# Designing a minibinder against a Pseudobutyrivibrio recombinase domain

The target, a resolvase/invertase-type recombinase catalytic domain-containing protein from Pseudobutyrivibrio, possibly one domain of it: MVRESMIIKDKSKKEIINRIIGGEAKNRGFNCDSLRKGQLTHYLAIFSRKTKGKAQRFDIFEDLIHKGKISLVCMGQKLDLQYRDELSFETAMKKFAEYMNTIGYKKWMMH

The starting 74-residue binder: VSLENIDFEEYFKRFDRVKKKLDEVVKELKKSGKLSEKFKKKLDEYLDRIAKPDFDEKEVIKEVKRDYEEAMAQ

A model of the two together, with the target as the first chain:
């Protein structure tokens, strides 16, 4: 019998991010790091690369103050989405991937 | 502000520095029992503000310090 929302472990969150976002990011030369848990945010992934002296980075982190809030920060854009279970977390990552594939990576190519 | 005029390496450093300062302030407010709902709302505003690459680090730090001192005085 399934209860309300499923508690998602950090390992599962990282696996979902790697599957949905990590492949294309790796194809574009990004390395993926994660930082330790802070007081305000919990970083799930930092994708970074340096191309011809230009630093490029986007962050995926969740809010430790407002539970279920997860953010992508990329090139002056912050996208905030909500999740409550594994399915809605996966949906949020697909929306971040869509942004990166349609706008985020393009911003760097315009320079 | 045009993205062409933004030094993103410098921006990432500013972003990280302010995030570290916010972490320190939150830690201290938690220890003192003074992390109010009002302050939590300001934390959201600070995160949105520093996501903009032309944000003024000196002004943000000044405002964070003022808000912190106000919270600690309660």
């Amino acid at each position: 019998m399934v209860r309300e929302s499923m508690i998602i472990k950090d390992k599962s969150k990282k696996e979902i991010i790697n599957r949905i976002i990590g492949g294309e990011a790796k194809n574009r030369g990004f390395n993926c790091d994660s930082l330790r848990k802070g007081q305000l945010t919990h970083y799930l992934a930092i994708f970074s690369r340096k191309t011809k002296g230009k630093a490029q980075r986007f962050d995926i982190f969740e809010d430790l103050i407002h539970k279920g809030k997860i953010s992508l920060v990329c090139m002056g854009q912050k996208l905030d989405l909500q999740y409550r279970d594994e399915l809605s977390f996966e949906t949020a990552m697909k929306k971040f991937a869509e942004y990166m594939n349609t706008i985020g990576y393009k911003k760097w190519m315009m320079h | 502000v045009s993205l062409e005029n933004i030094d993103f390496e410098e921006y990432f450093k500013r972003f990280d520095r302010v995030k570290k300062k916010l972490d320190e302030v939150v830690k201290e407010l938690k220890k003192s029992g003074k992390l109010s709902e009002k302050f939590k709302k300001k934390l959201d505003e600070y995160l949105d503000r520093i996501a903009k690459p032309d944000f003024d680090e000196k002004e943000v730090i000044k405002e964070v310090k003022r808000d912190y001192e106000e919270a600690m005085a309660q």

The site is a set of target strands and their adjoining loops. The binder's first helix runs from target Ala55 and Arg57 past Val73 and Tyr43 to the loop carrying Gln39 and Leu40, while its second helix meets Leu40, Ile65 and Lys78.

Every structure and every change in binding described here is computed, not measured. Each trial makes replacements in the best binder so far, called the reference, and is compared with it.

## Trial 1

Problem: Is a variant with Lys19 to Tyr, Asp48 to Glu and Pro53 to Ile worth synthesizing for tighter binding?

Solution: No, it is predicted to bind far worse. In the reference, Lys19 hydrogen-bonds to target Thr41 and Tyr43, Asp48 forms a salt bridge with target Lys78, and Pro53 rests on target Gly76. The variant cannot be placed reliably, so no one replacement can be blamed.

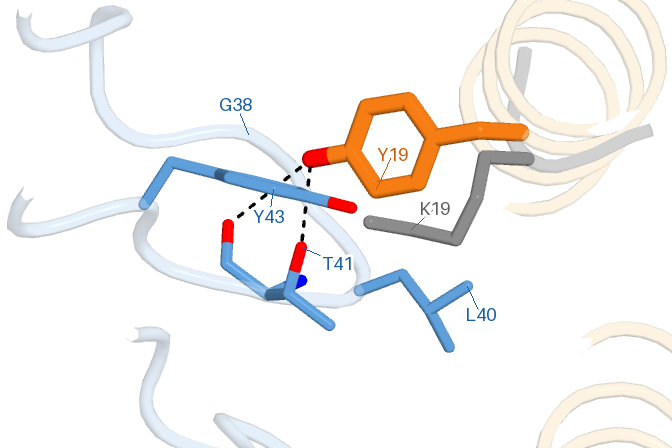
Lys19 to Tyr near target Thr41 and Tyr43, with the old side chain gray, the new one orange and target residues blue. Dashes in these pictures mark polar contacts in a single prediction; a bond that most other predictions lack is treated as absent in the text.

## Trial 2

Problem: Would Lys19 to Thr with Arg66 to Lys leave the binder holding the target any differently?

Solution: Yes, far more weakly, by prediction. Thr19 loses the lysine's bonds to target Thr41 and Tyr43, probably because it is too short. Binder position 66, in the third helix, has no lasting contact before or after, making position 19 the likelier cause.

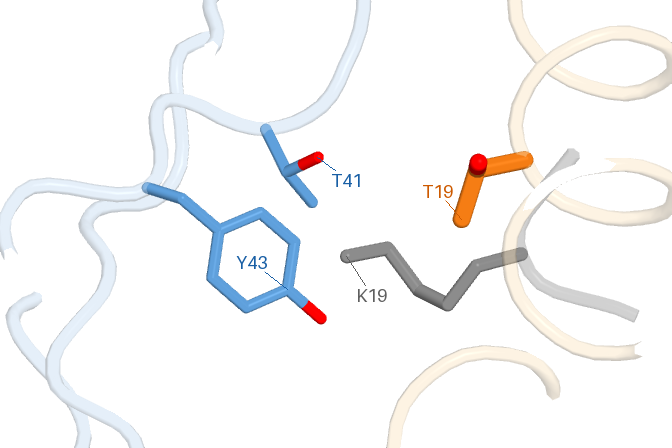
Lys19 to Thr beside target Thr41 and Tyr43.

## Trial 3

Problem: Is Phe15 to Val an upgrade?

Solution: No, it is a large predicted downgrade. Phe15, in the first helix, lies against target Val73, and with valine no dependable complex emerges. Both are hydrophobic, so the ring's size and reach seem to matter.

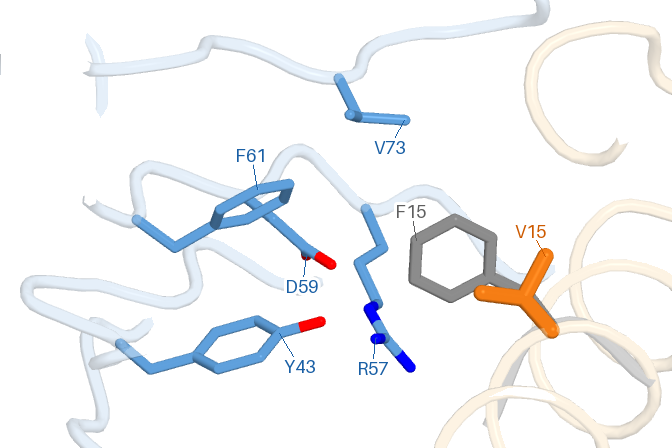
Phe15 to Val near target Tyr43, Phe61 and Val73.

## Trial 4

Problem: Do Leu3 to Glu, Asn5 to Asp and Lys19 to Thr make a variant worth synthesizing?

Solution: No, its computed binding is much worse. In the binder's opening loop, Leu3 only grazes target Met75 and Lys107, and Asn5 holds nothing steadily. The variant's position is uncertain. Shortening Lys19 is again a suspect, though the added negative charges may contribute.

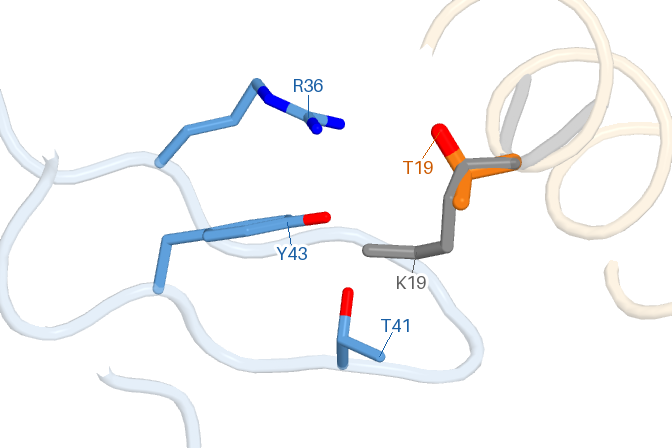
Lys19 to Thr with target Arg36, Thr41 and Tyr43.

## Trial 5

Problem: Would Phe8 to Trp, Asp23 to Ser and Leu47 to Met change how the binder holds the target?

Solution: No, predicted binding is essentially the same. Trp8 keeps target Met75 and adds Gly76, while Met47 keeps target Leu40 and adds Phe61. Ser23 gives up the aspartate's hydrogen bonds to the backbone of target Gln39 and Leu40. Gains and losses may cancel, and the reference stands.

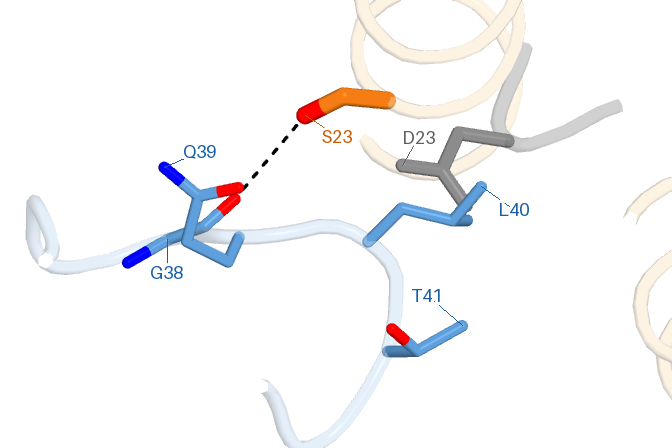
Asp23 to Ser beside target Gly38, Gln39, Leu40 and Thr41.

## Trial 6

Problem: Is Leu47 to Asp with Pro53 to Thr an upgrade?

Solution: No, the model makes it a severe downgrade. The reference sets Leu47 against target Leu40 and Pro53 against target Gly76, whereas the variant finds no trustworthy fit. Burying a charge beside leucine is probably costly, and losing proline may loosen the binder's loop.

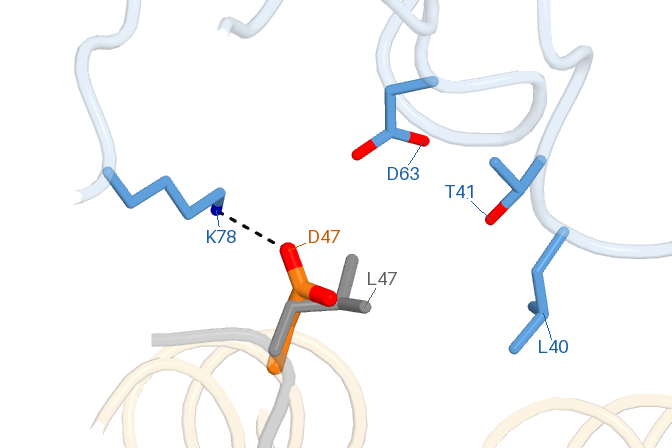
Leu47 to Asp near target Leu40, Asp63 and Lys78.

## Trial 7

Problem: Is the Phe12 to Tyr variant worth making if the goal is tighter binding?

Solution: No, it is expected to bind worse. Phe12 lies along target Ala55, Gln56 and Arg57. Tyr12 gains a hydrogen bond to the Arg57 backbone but packs against Arg57 alone, and the new bond apparently does not repay the lost packing.

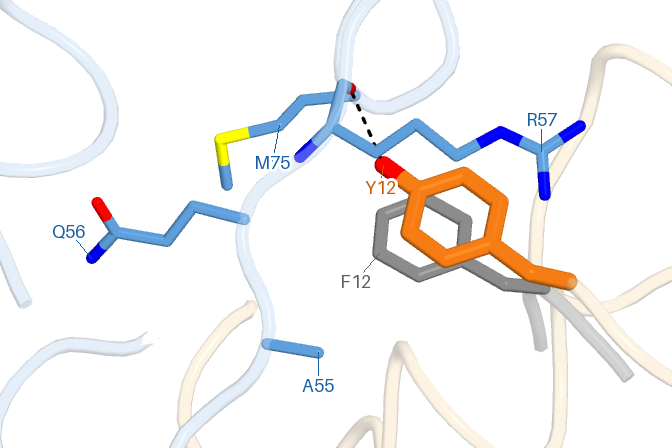
Phe12 to Tyr against target Ala55, Gln56 and Arg57.

## Trial 8

Problem: Would Asp23 to Asn alter the binder's hold?

Solution: Yes, it is predicted to weaken it. Asn23 still bonds to the backbone of target Gln39 and Leu40 but no longer packs against Gly38 and Gln39. A neutral amide may also accept backbone hydrogen bonds less strongly than a carboxylate.

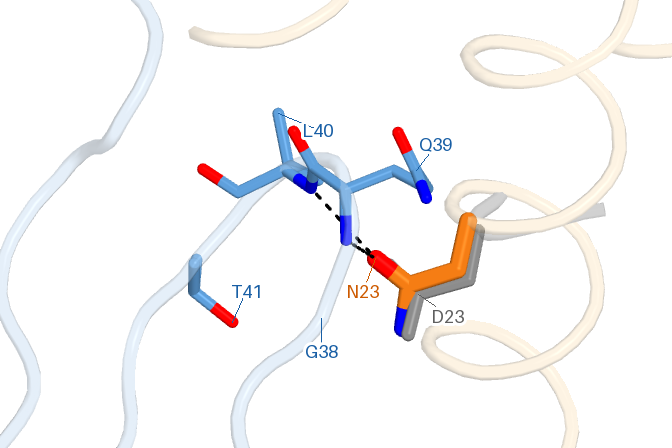
Asp23 to Asn at the target stretch from Gly38 to Thr41.

## Trial 9

Problem: Is Lys19 to Met with Asp48 to Asn an upgrade?

Solution: Yes, a predicted upgrade, and it becomes the reference. Met19 packs against target Thr41 and Tyr43 in place of hydrogen bonding, plausibly keeping lysine's reach without burying a charge. Asn48 trades the salt bridge to target Lys78 for a hydrogen bond and removes a negative charge near target Asp80. Binder Leu3 and Phe8 also gain contact with target His111, and Phe12 with Trp108. The pair shares the credit.

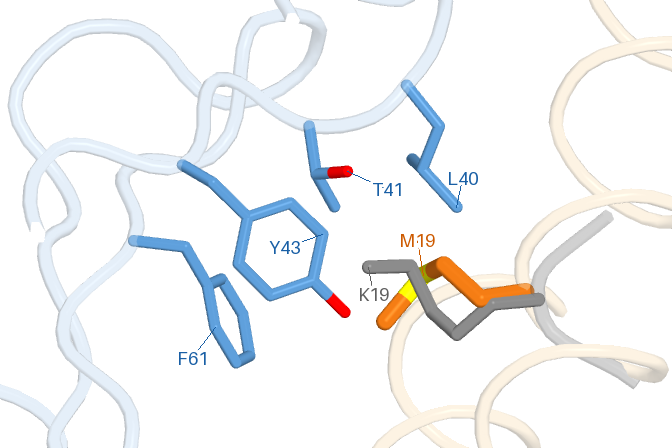
Lys19 to Met among target Leu40, Thr41, Tyr43 and Phe61.

## Trial 10

Problem: Does a variant with Glu4 to Gln and Lys27 to Ile merit synthesis?

Solution: No, its modelled binding is worse. Ile27 touches target Gln39 as lysine does, while Gln4 loses a faint contact with target His111. Binder Glu9 gains target Ala55, but the new contacts with His111 and Trp108 disappear, which may explain the decline.

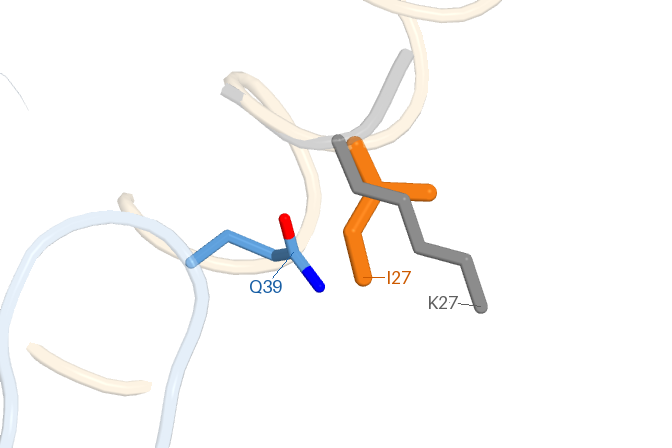
Lys27 to Ile beside target Gln39.

## Trial 11

Problem: Would Asp16 to Asn with Lys40 to Tyr leave binding any different?

Solution: Yes, much weaker in the prediction. In the reference, Asp16 forms a salt bridge with target Arg57, and binder Lys40 leans on target Ile65. The variant has no credible placement. Neutralizing Asp16 rules out the bridge, though the bulky tyrosine may also hurt.

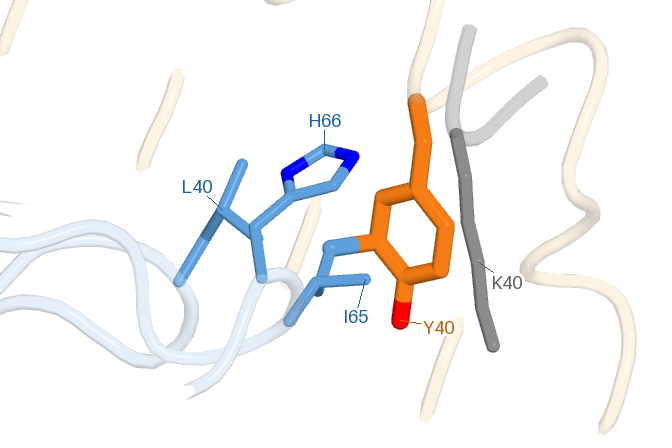
Lys40 to Tyr near target Leu40, Ile65 and His66.

## Trial 12

Problem: Are Ile6 to Val, Phe8 to Asp and Tyr68 to Phe together an upgrade?

Solution: Yes, a computed upgrade, and all three carry forward in the reference. Phe8 packs on target Met75, Trp108 and His111. Asp8 keeps Met75, meets Gln56, pairs backbone to backbone with Ala55 and bonds to the Arg57 backbone. Val6 reaches target Met75, where Ile6 has no steady contact, and position 68 stays off the interface.

Binder Tyr11, Phe12 and Phe15 gain packing on target Met75, Cys74 and Val73 respectively, although Phe12 leaves Ala55 and Gln56 and Leu3 loses its bond to His111. The opening loop seems to settle along the target's strand, but no replacement is tested alone.

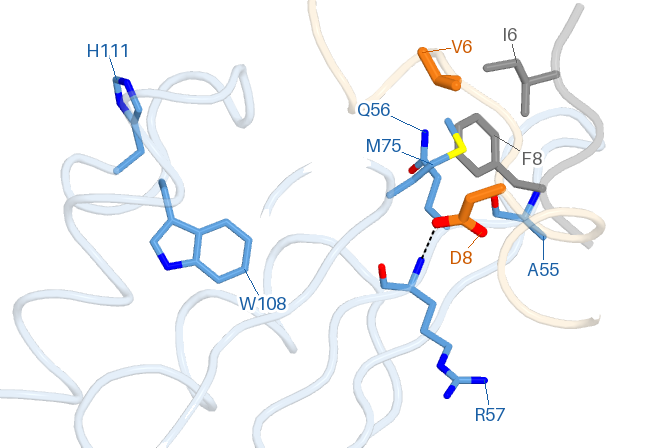
Phe8 to Asp and Ile6 to Val near target Ala55, Gln56, Arg57 and Met75.

## Trial 13

Problem: Is a variant with Asp7 to Ala and Leu22 to Ile worth synthesizing?

Solution: No, it is expected to bind far worse. Ala7 loses the aspartate's packing on target Lys54 and its bond to the Ala55 backbone, and Ile22 only brushes target Leu40, which leucine packs against. The binder shifts: Val6 leaves target Met75, Tyr11 moves from Met75 to Gly76, and Asp8 leaves Gln56. Either replacement could be responsible.

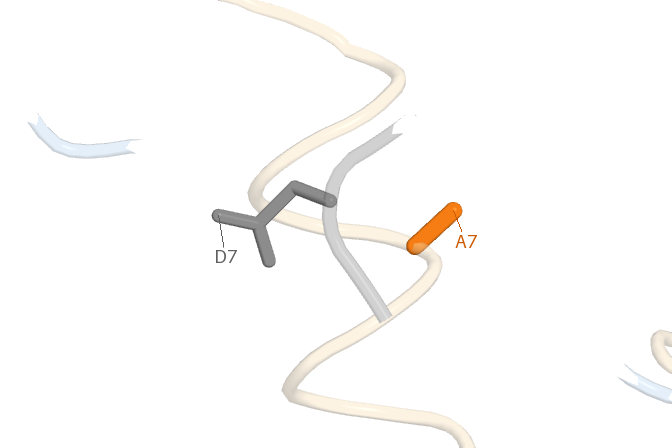
A close view of Asp7 to Ala, with no target residue near enough to draw.

## Trial 14

Problem: Would Ala51 to Thr make any difference to binding?

Solution: No, essentially none is predicted, so alanine stays. Both residues, late in the second helix, bond through their backbone to target Gly76 and touch Lys78. Threonine also reaches target Gln77, without evident benefit.

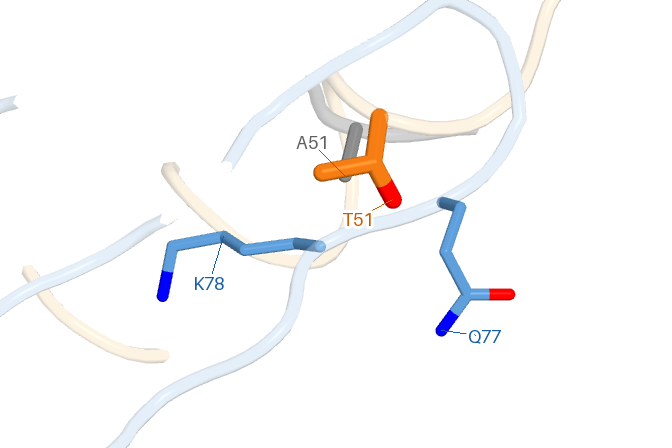
Ala51 to Thr beside target Gln77 and Lys78.

## Trial 15

Problem: Is Glu4 to Asp with Met19 to Phe an upgrade?

Solution: No, it is a steep predicted downgrade. In the current reference, Glu4 forms a salt bridge with target Arg28, packs on Tyr105 and makes hydrogen bonds involving Gln56 and Lys106. The shorter Asp4 merely skims target Met110. Phe19 keeps target Thr41 and Tyr43, but Phe12 loses Cys74. The contacts point toward position 4, without clearing the rigid ring at 19.

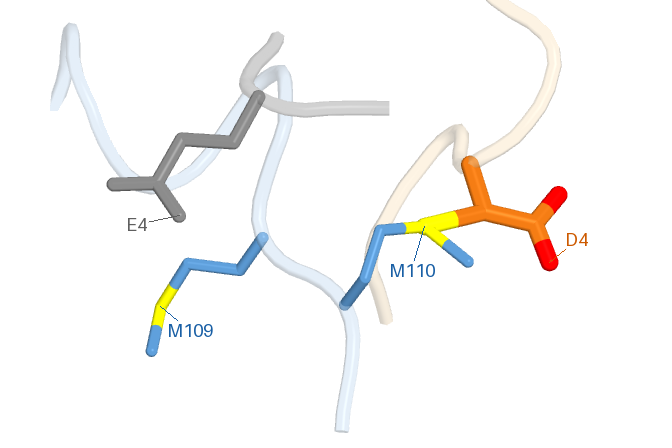
Glu4 to Asp with target Met109 and Met110.

## Trial 16

Problem: Is the Asp23 to Glu variant worth synthesizing for tighter binding?

Solution: Yes, it is predicted to bind better and becomes the reference. Glu23 keeps the aspartate's contacts with target Gly38, Gln39 and Leu40, adds packing on Leu40, and bonds to both backbone and side chain of Thr41. The extra methylene apparently carries the carboxylate farther along the loop.

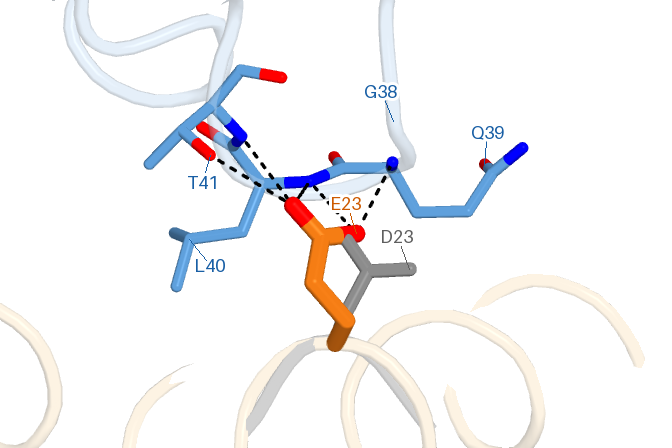
Asp23 to Glu alongside target Gly38, Gln39, Leu40 and Thr41.

## Trial 17

Problem: Would Asp16 to Gln leave the binder holding the target any differently?

Solution: Yes, more weakly, according to the model. Gln16 touches target Arg57 and hydrogen-bonds to Tyr43, but the salt bridge is gone. Together with the asparagine variant, this suggests that the negative charge matters.

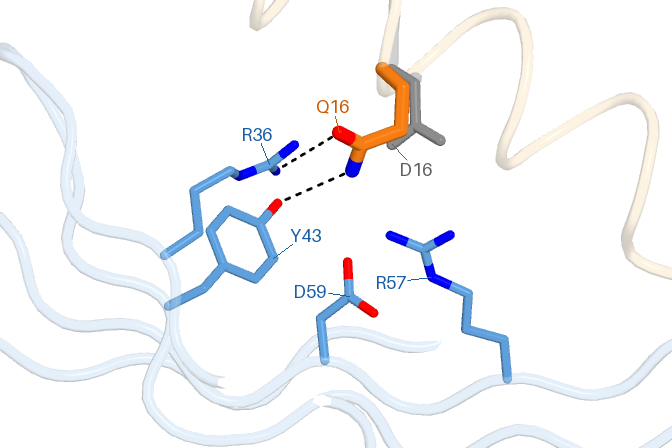
Asp16 to Gln near target Tyr43, Arg57 and Asp59.

## The best design

The variant from trial 16 is the best overall, with a confidently modelled interface and far better predicted binding than the start. It carries Ile6 to Val, Phe8 to Asp, Lys19 to Met, Asp23 to Glu, Asp48 to Asn and Tyr68 to Phe.

Its sequence: VSLENVDDEEYFKRFDRVMKKLEEVVKELKKSGKLSEKFKKKLDEYLNRIAKPDFDEKEVIKEVKRDFEEAMAQ

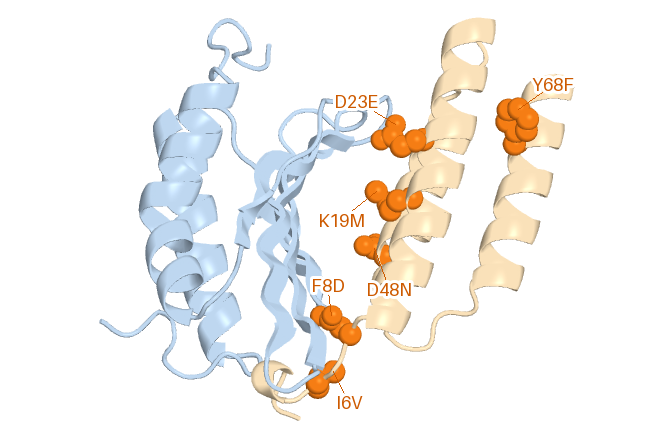
The final complex, with the target pale blue, the binder pale orange and the side chains that differ from the start as orange spheres.

## What this target wants

The clearest preferences lie along the binder's first helix. The predictions favor phenylalanine at 12 and 15, against target Arg57, Val73 and Cys74; aspartate at 16, opposite Arg57; and a long acidic side chain at 23, bonding to target Gln39, Leu40 and Thr41. They disfavor a hydroxyl on the ring at 12, a small residue at 15, and neutral amides at 16 or 23.

Other preferences come from combined replacements and are less certain. The predictions favor a long, flexible methionine at 19 over target Thr41 and Tyr43, and asparagine at 48 beside target Lys78. They also favor an opening loop in which Glu4, Asp7 and Asp8 follow target Lys54 to Arg57 while Val6 rests on Met75. They caution against threonine or aromatic rings at 19, a charge at 47, and giving up binder Leu22 or Pro53.